# Antibody Fv mutants against UPF0235 protein KC929_02990

The target was UPF0235 protein KC929_02990 from a Patescibacteria bacterium.

Target sequence: MENKIRIAVRVQPNARVNRVEKVGVVSYRVMTTASPEAGKANQAVIKLLAKHLGVAASLITLISGGNARDKVFQIQT

Starting Fv, numbered sequentially along each chain: VH: EVQLVESGGGLVQPGGSLRLSCAASGFTFRNYVMHWVRQAPGKGLEWVAVILAIFGETAYADSVKGRFTISADTSKNTAYLQMNSLRAEDTAVYYCARYDLDINFALAYWGQGTLVTVSS VL: DIQMTQSPSSLSASVGDRVTITCRASQDIFSFLAWYQQKPGKAPKLLIYSASNLASGVPSRFSGSGSGTDFTLTISSLQPEDFATYYCQQFLIEPWTFGQGTKVEIK

Predicted structure:
């Protein structure tokens, strides 16, 4: 069996703060000061999620929603 | 090969308690999100509770908060629903369900259900 | 909570008909929607996930479309085995609510 879980993330780029808010068991809202451009927000979101979840950032990958506000990330567990 | 089997349903009086079990096989329970969904006779589906076993996270429908507790024993690949202070409106078939790793946010696997009847 | 409203509540159709069932969310759920089929006395079966993706083993006559608040399940040519109740469910925000169901009866 694979050791993975997927989470839904709503991203607010260009926010005044960096913040992770849990909105469900597998759902998060992430605010980041990073811009929405060229994957900068995605990289910032991965770092914030890693810190919040207590997992290494290398275990978190974007599965869908690259330039969209609603994204799916996979966590290797 | 994935299998979910519910058990523990039965007839219970109002105010009583019952514990449902969902035995899982064909996957590692710790890595999955497990749900309980119920269906009153002749009615639609109602989501009841969820557990994400690896992080120990749980959530409940408002209709059961404070009365029902979802838990898991990952060494036995089993989820539980402890139901206390049962009411007539809790009468339903209770299903456990989970999603597949490759399916985002849908319940791909369902058990056969176990009937709980709350009646005097 | 996000309310999910299905239309119609029931319908009758003939074998071979094109059947369309709609589901409306009370707020934007993007594509976090699933469709299930349930036959009497049986557990629900997943048909469609993420609004438009066909689940494994589901006949190609089933399709899903929509995003945002308005979603559609289509059966392109109704078969006798498609007599069932159909439910949508949103997966964006807990509680993960179901629609009230649509019963499809074969004439």

All structures and changes in binding were computed rather than measured.

## Light-chain Glu94Asp

Light-chain Glu94Asp modified the binder, and its predicted affinity rose sharply. Like glutamate, aspartate in CDR-L3 packed on target Gly24 and hydrogen-bonded to the Val25 backbone, but it added a backbone-to-backbone bond with Val23. The shorter side chain probably let the main chains approach. Heavy-chain Asn31 also gained a bond to the target's Lys4 backbone. The mutation was kept.

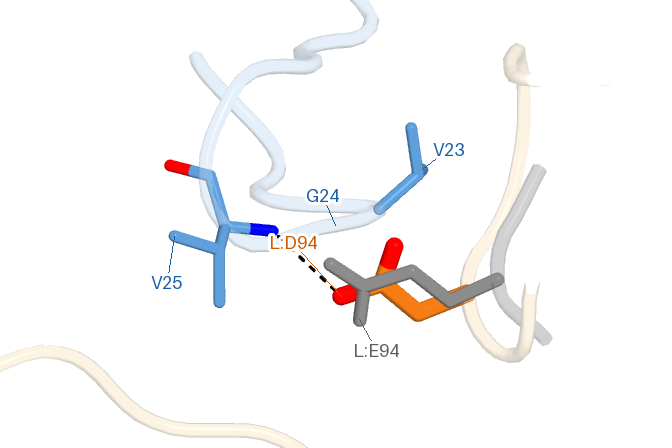
Light-chain Glu94Asp beside target Val23, Gly24 and Val25, with the old side chain gray, the new one orange and the target blue. Throughout, dashed lines are the polar contacts of just the one model drawn; the text goes by what most predictions agree on, which may be fewer bonds.

## Heavy-chain Phe29Leu + light-chain Asp28Tyr + Phe30Tyr

Owing to these CDR1 mutations, the modelled complex weakened greatly against the best design so far. Tyr30 retained phenylalanine's packing and added a hydrogen bond to target Arg10, which Tyr28 only grazed. Leu29 lost a faint contact with target Glu2, and heavy-chain Arg30 and Asn31 lost their bonds to the target backbone. The set was discarded.

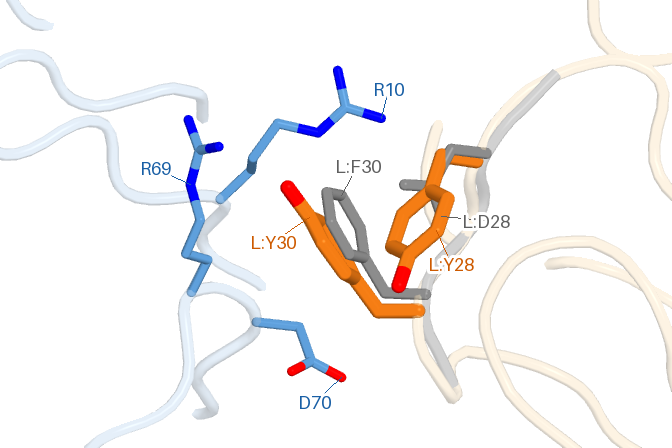
Light-chain Phe30Tyr and Asp28Tyr with target Arg10, Arg69 and Asp70.

## Heavy-chain Glu57Asp

With heavy-chain Glu57Asp present, the predicted hold on the target stayed about the same. The shorter CDR-H2 acid no longer packed on target Lys22 but kept its salt bridge there and its contact with Val25, suggesting that charge mattered more than reach. Glu57 stayed.

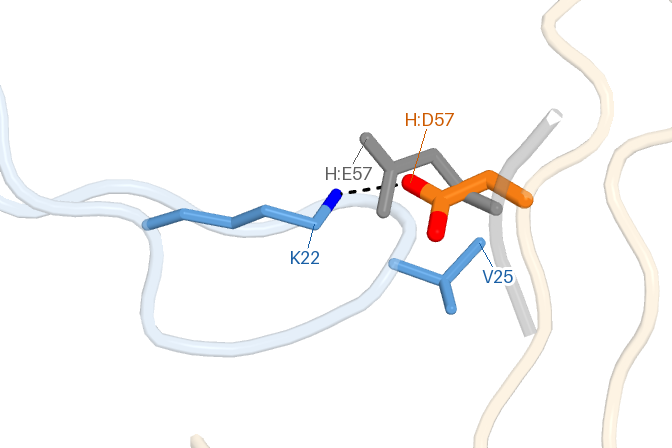
Heavy-chain Glu57Asp with target Lys22 and Val25.

## Heavy-chain Asn31Glu

Heavy-chain Asn31Glu was evaluated for binding, and the prediction was strongly unfavorable. In CDR-H1, asparagine had packed on target Glu2, Ile5 and Thr77 and hydrogen-bonded to Thr77 and the Lys4 backbone. Glutamate, longer and lacking a side-chain hydrogen-bond donor, merely brushed Lys4. It was not retained.

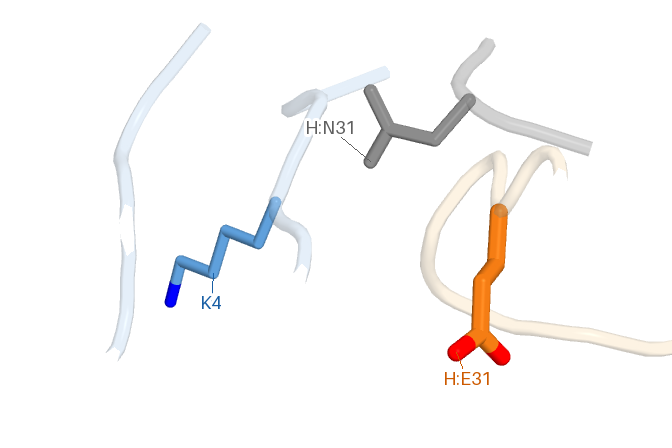
Heavy-chain Asn31Glu near target Lys4, with the old binder laid onto the new pose.

## Light-chain Ser31Thr

After light-chain Ser31Thr, predicted affinity held steady. The CDR-L1 serine had hydrogen-bonded to target Asp70, whereas threonine made no lasting contact, so that bond was apparently dispensable. Serine remained.

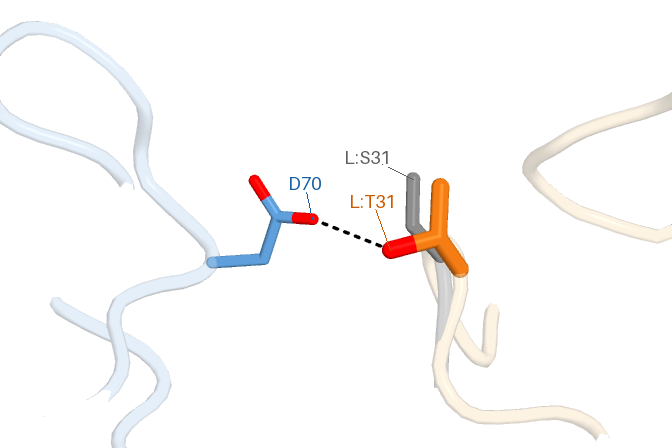
Light-chain Ser31Thr near target Asp70.

## Light-chain Phe32Trp

Light-chain Phe32Trp left the modelled complex about as strong as before. Both CDR-L1 rings packed on target Ala8 and Asp70. Tryptophan added a hydrogen bond to Asp70 while light-chain Ser31 lost its own, perhaps an even trade. Phe32 stayed.

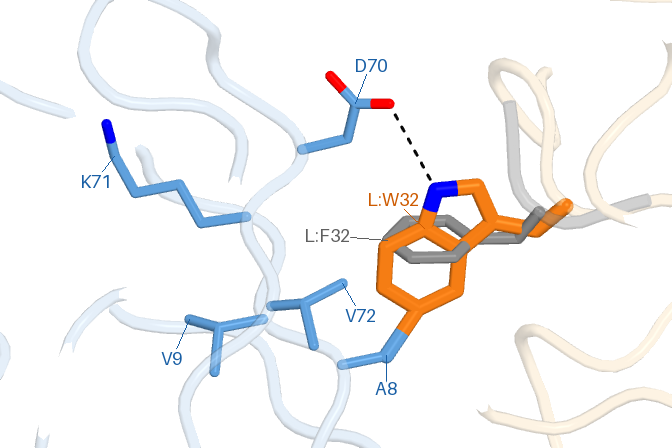
Light-chain Phe32Trp with target Ala8, Asp70, Val72 and their neighbors.

## Heavy-chain Asn31Glu + light-chain Phe30Ser + Ile93Glu

With these three mutations, the predicted grip was essentially unchanged. Glu31 kept only the packing on target Ile5. Ser30 exchanged broad aromatic packing for a hydrogen bond and contact with target Asp70. In CDR-L3, where isoleucine had grazed target Val23, Glu93 packed on it and formed a salt bridge with Arg29. Since Asn31Glu alone had been costly, the light-chain pair probably compensated. The set was not adopted.

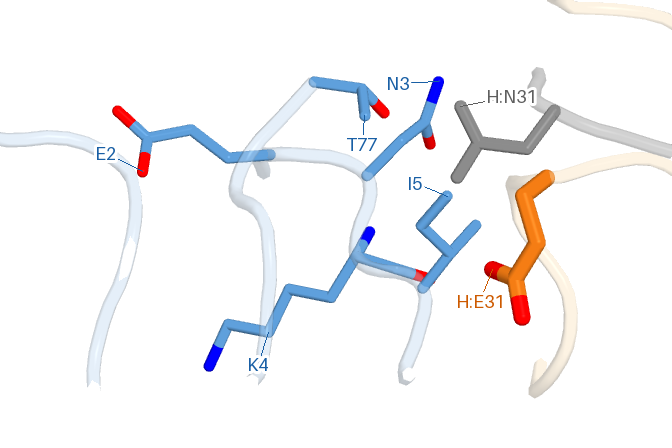
Heavy-chain Asn31Glu with target Glu2, Asn3, Lys4, Ile5 and Thr77.

## Heavy-chain Phe29Leu

For heavy-chain Phe29Leu alone, the binding prediction was unfavorable. Phenylalanine had scarcely reached target Glu2, and leucine made no stable contact, yet neighboring Arg30 and Asn31 again lost their bonds to the target's Thr77 and Lys4 backbones. The ring probably supported CDR-H1 from within, and it stayed.

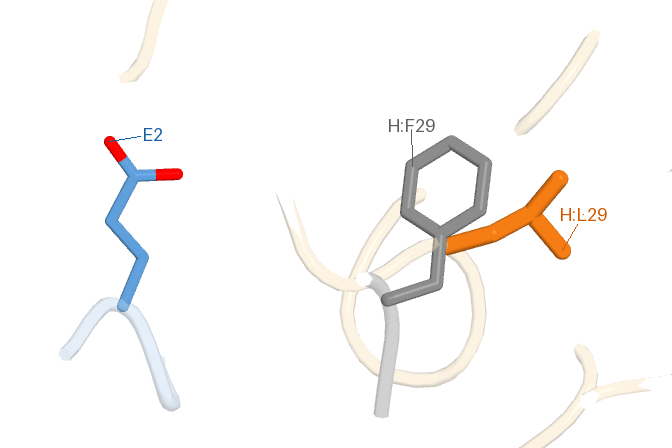
Heavy-chain Phe29Leu near target Glu2.

## Heavy-chain Ile103Pro + Phe105Pro + light-chain Leu92Asp

These CDR3 mutations lowered predicted affinity. Ile103 had only skimmed target Arg6, but Phe105 had covered Arg6, Ile7, Ala8, Val26 and Val72, and neither proline held a contact. Asp92 traded a backbone bond to target Ser27 for one to Arg10, plus salt bridges with Arg10 and Arg29. The pose shifted, and the new charge pairs evidently did not cover the losses. The set was dropped.

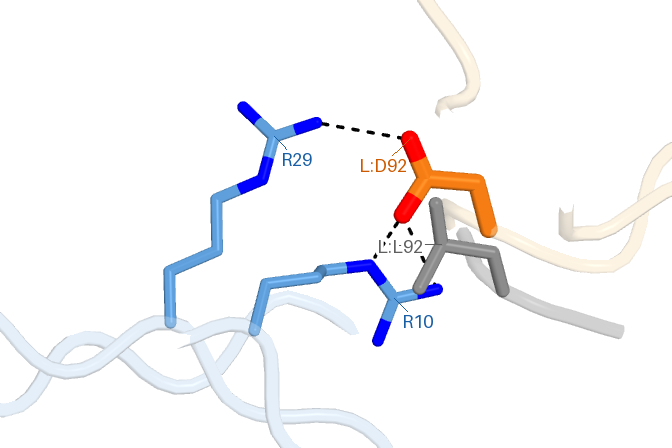
Light-chain Leu92Asp with target Arg10 and Arg29.

## Light-chain Asp94Trp

Owing to light-chain Asp94Trp, the modelled complex weakened severely. Aspartate had fitted closely along target Val23 to Val25, where an indole may simply have been too large. The mutant could not be placed reliably on the target, so its contacts were unknown. Asp94 stayed.

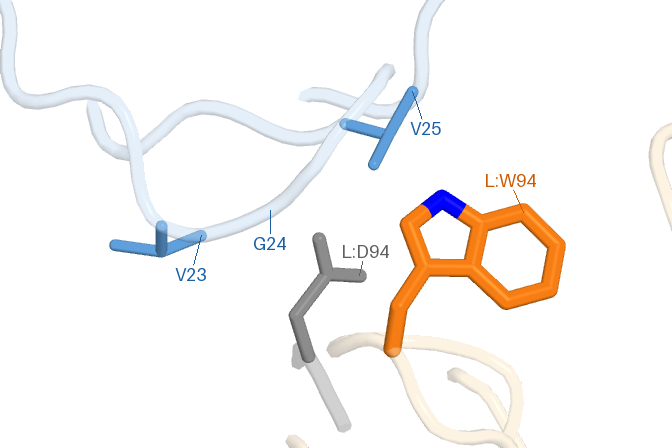
Light-chain Asp94Trp with target Val23, Gly24 and Val25.

## Light-chain Phe91Val

With light-chain Phe91Val present, the predicted hold tightened. Neither residue at this CDR-L3 position consistently touched the target. Elsewhere, heavy-chain Thr58 gained a backbone bond to target Lys22, while light-chain Ser31 and Phe32 let go of Asp70. These contacts did not readily explain the gain, though the loops may have resettled. Val91 joined the best design so far.

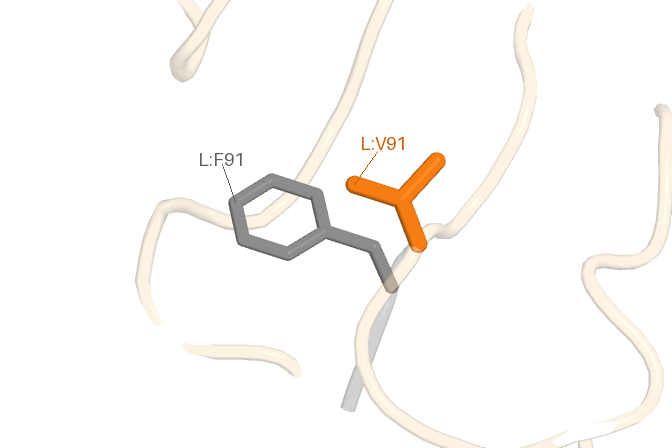
Light-chain Phe91Val, with no target residue close enough to be drawn.

## Heavy-chain Val33Leu + Asn104Leu + light-chain Leu92Ile

This trio was predicted to be unfavorable for binding. Valine in CDR-H1 had grazed target Glu2 and Ile5, whereas Leu33 packed on Val26. Leu104 in CDR-H3 replaced a hydrogen bond to target Arg6 with packing, and Ile92 kept the Ser27 backbone bond while reaching Ala8. Heavy-chain Asn31 lost its bond to target Lys4. The added packing may not have repaid the lost polar contacts, and the set was discarded.

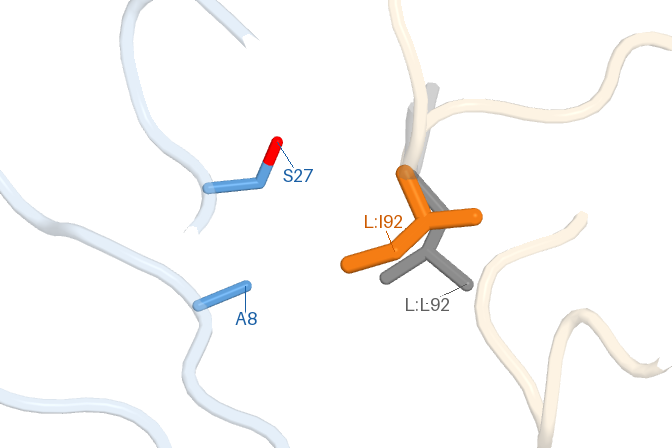
Light-chain Leu92Ile with target Ala8 and Ser27.

## Heavy-chain Arg98Gly + Asp102Asn + light-chain Phe30Leu

With these mutations, predicted affinity fell. In CDR-H3, Gly98 gave up the salt bridge to target Glu2, and Asn102 reduced the one with Lys4 to a hydrogen bond. Leu30 packed on target Asp70, as phenylalanine had. Lost charge pairing was the likeliest cause, though no mutation was isolated. None was kept.

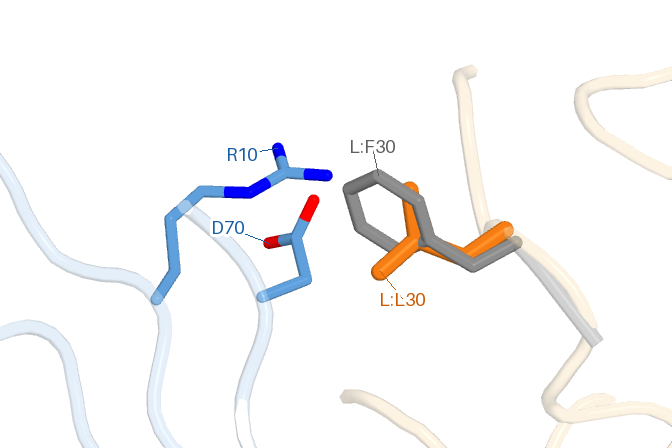
Light-chain Phe30Leu with target Arg10 and Asp70.

## Heavy-chain Phe105Val

Heavy-chain Phe105Val greatly weakened the modelled complex. The CDR-H3 ring had spanned target strand residues Arg6, Ile7, Ala8 and Val72, along with loop residue Val26; valine only brushed Ala8. Like proline earlier, it seemed too small to cover this largely nonpolar patch. Phe105 stayed.

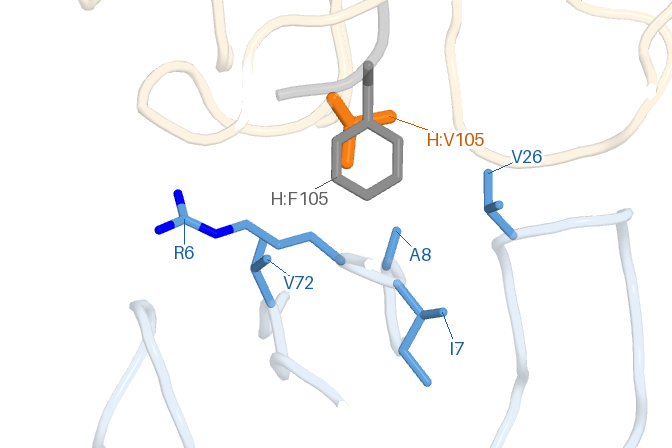
Heavy-chain Phe105Val with target Arg6, Ile7, Ala8, Val26 and Val72.

## Heavy-chain Asn31Leu + Val50Phe + Phe55Gln

With these three present, the predicted hold loosened markedly. Leu31 lost asparagine's hydrogen bonds and just grazed target Glu2. In CDR-H2, Phe50 extended valine's packing from target Val25 to Val26, but Gln55 abandoned the hydrophobic patch of Leu53, Val55 and Ile75. Either loss could have dominated, and the set was dropped.

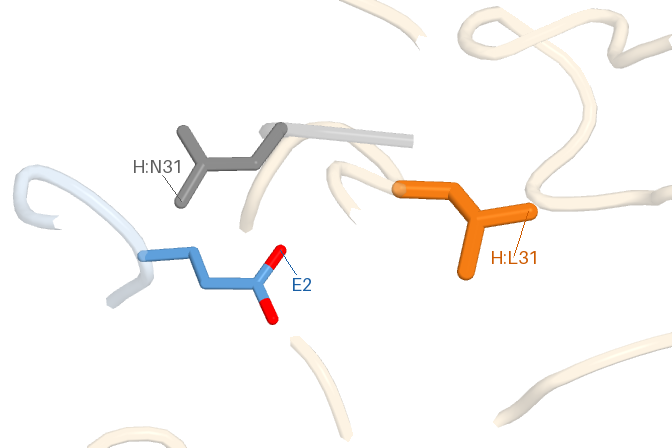
Heavy-chain Asn31Leu near target Glu2, with the old binder laid onto the new pose.

## Heavy-chain Ile54Leu + light-chain Phe30Ser + Ile93Glu

For this combination, the binding prediction was favorable. Leu54 in CDR-H2 packed on target Thr77 and Ser30 on Asp70, as their predecessors had. Glu93 kept the Val23 contact and added a salt bridge to target Arg29. Light-chain Asp28 gained a salt bridge to target Arg69 and a backbone bond to Arg10, as in the earlier mutant carrying this light-chain pair. Better charge matching was a plausible explanation, though individual shares were unresolved. All three were carried forward.

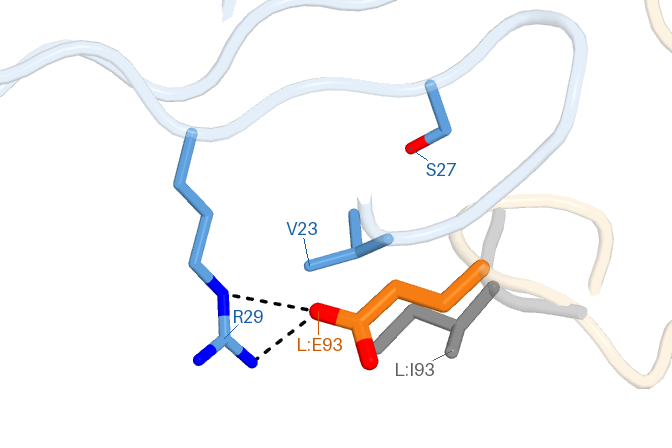
Light-chain Ile93Glu with target Val23, Ser27 and Arg29.

## Light-chain Asp94Met

Light-chain Asp94Met sharply lowered predicted affinity. Methionine lost aspartate's hydrogen bonds to the target's Val23 and Val25 backbones and only skimmed that segment. Together with glutamate and tryptophan, it suggested that this site suited a short, polar side chain. Asp94 stayed.

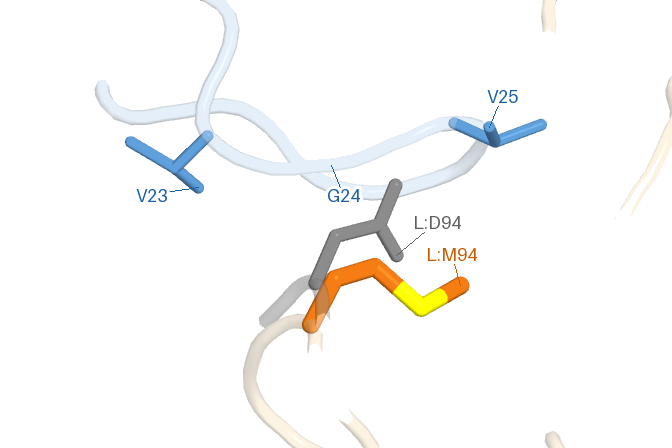
Light-chain Asp94Met with target Val23, Gly24 and Val25.

## The best design and what the target wants

The best design carried heavy-chain Ile54Leu and light-chain Phe30Ser + Phe91Val + Ile93Glu + Glu94Asp. It was predicted to bind far better than the start, with a confidently modelled interface.

Final sequence: VH: EVQLVESGGGLVQPGGSLRLSCAASGFTFRNYVMHWVRQAPGKGLEWVAVILALFGETAYADSVKGRFTISADTSKNTAYLQMNSLRAEDTAVYYCARYDLDINFALAYWGQGTLVTVSS VL: DIQMTQSPSSLSASVGDRVTITCRASQDISSFLAWYQQKPGKAPKLLIYSASNLASGVPSRFSGSGSGTDFTLTISSLQPEDFATYYCQQVLEDPWTFGQGTKVEIK

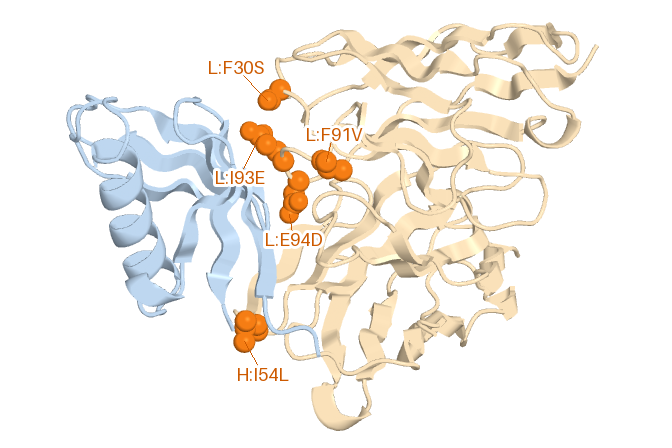
The whole final complex, with the target pale blue, the binder pale orange and side chains that differ from the start as orange spheres.

The predictions most clearly favored a short acid at light-chain 94 against the target's Val23 to Val25 backbone, and a large aromatic at heavy-chain 105 over target Arg6 to Ala8 and Val72. They also favored heavy-chain Asn31 bonding to the target's Lys4 backbone, with Phe29 apparently supporting its loop, and valine over phenylalanine at light-chain 91.

Around these, either acid served at heavy-chain 57 opposite target Lys22, and either phenylalanine or tryptophan at light-chain 32. Combined mutants gave weaker support for heavy-chain Arg98 and Asp102 facing target Glu2 and Lys4, a hydrophobic heavy-chain 55, and light-chain Ser30 with Glu93 near the target's arginines.

The predictions disfavored long or bulky residues at light-chain 94, smaller ones at heavy-chain 29 or 105, and surrendering the hydrogen bonds of heavy-chain Asn31. New contacts seldom helped when those established ones were lost.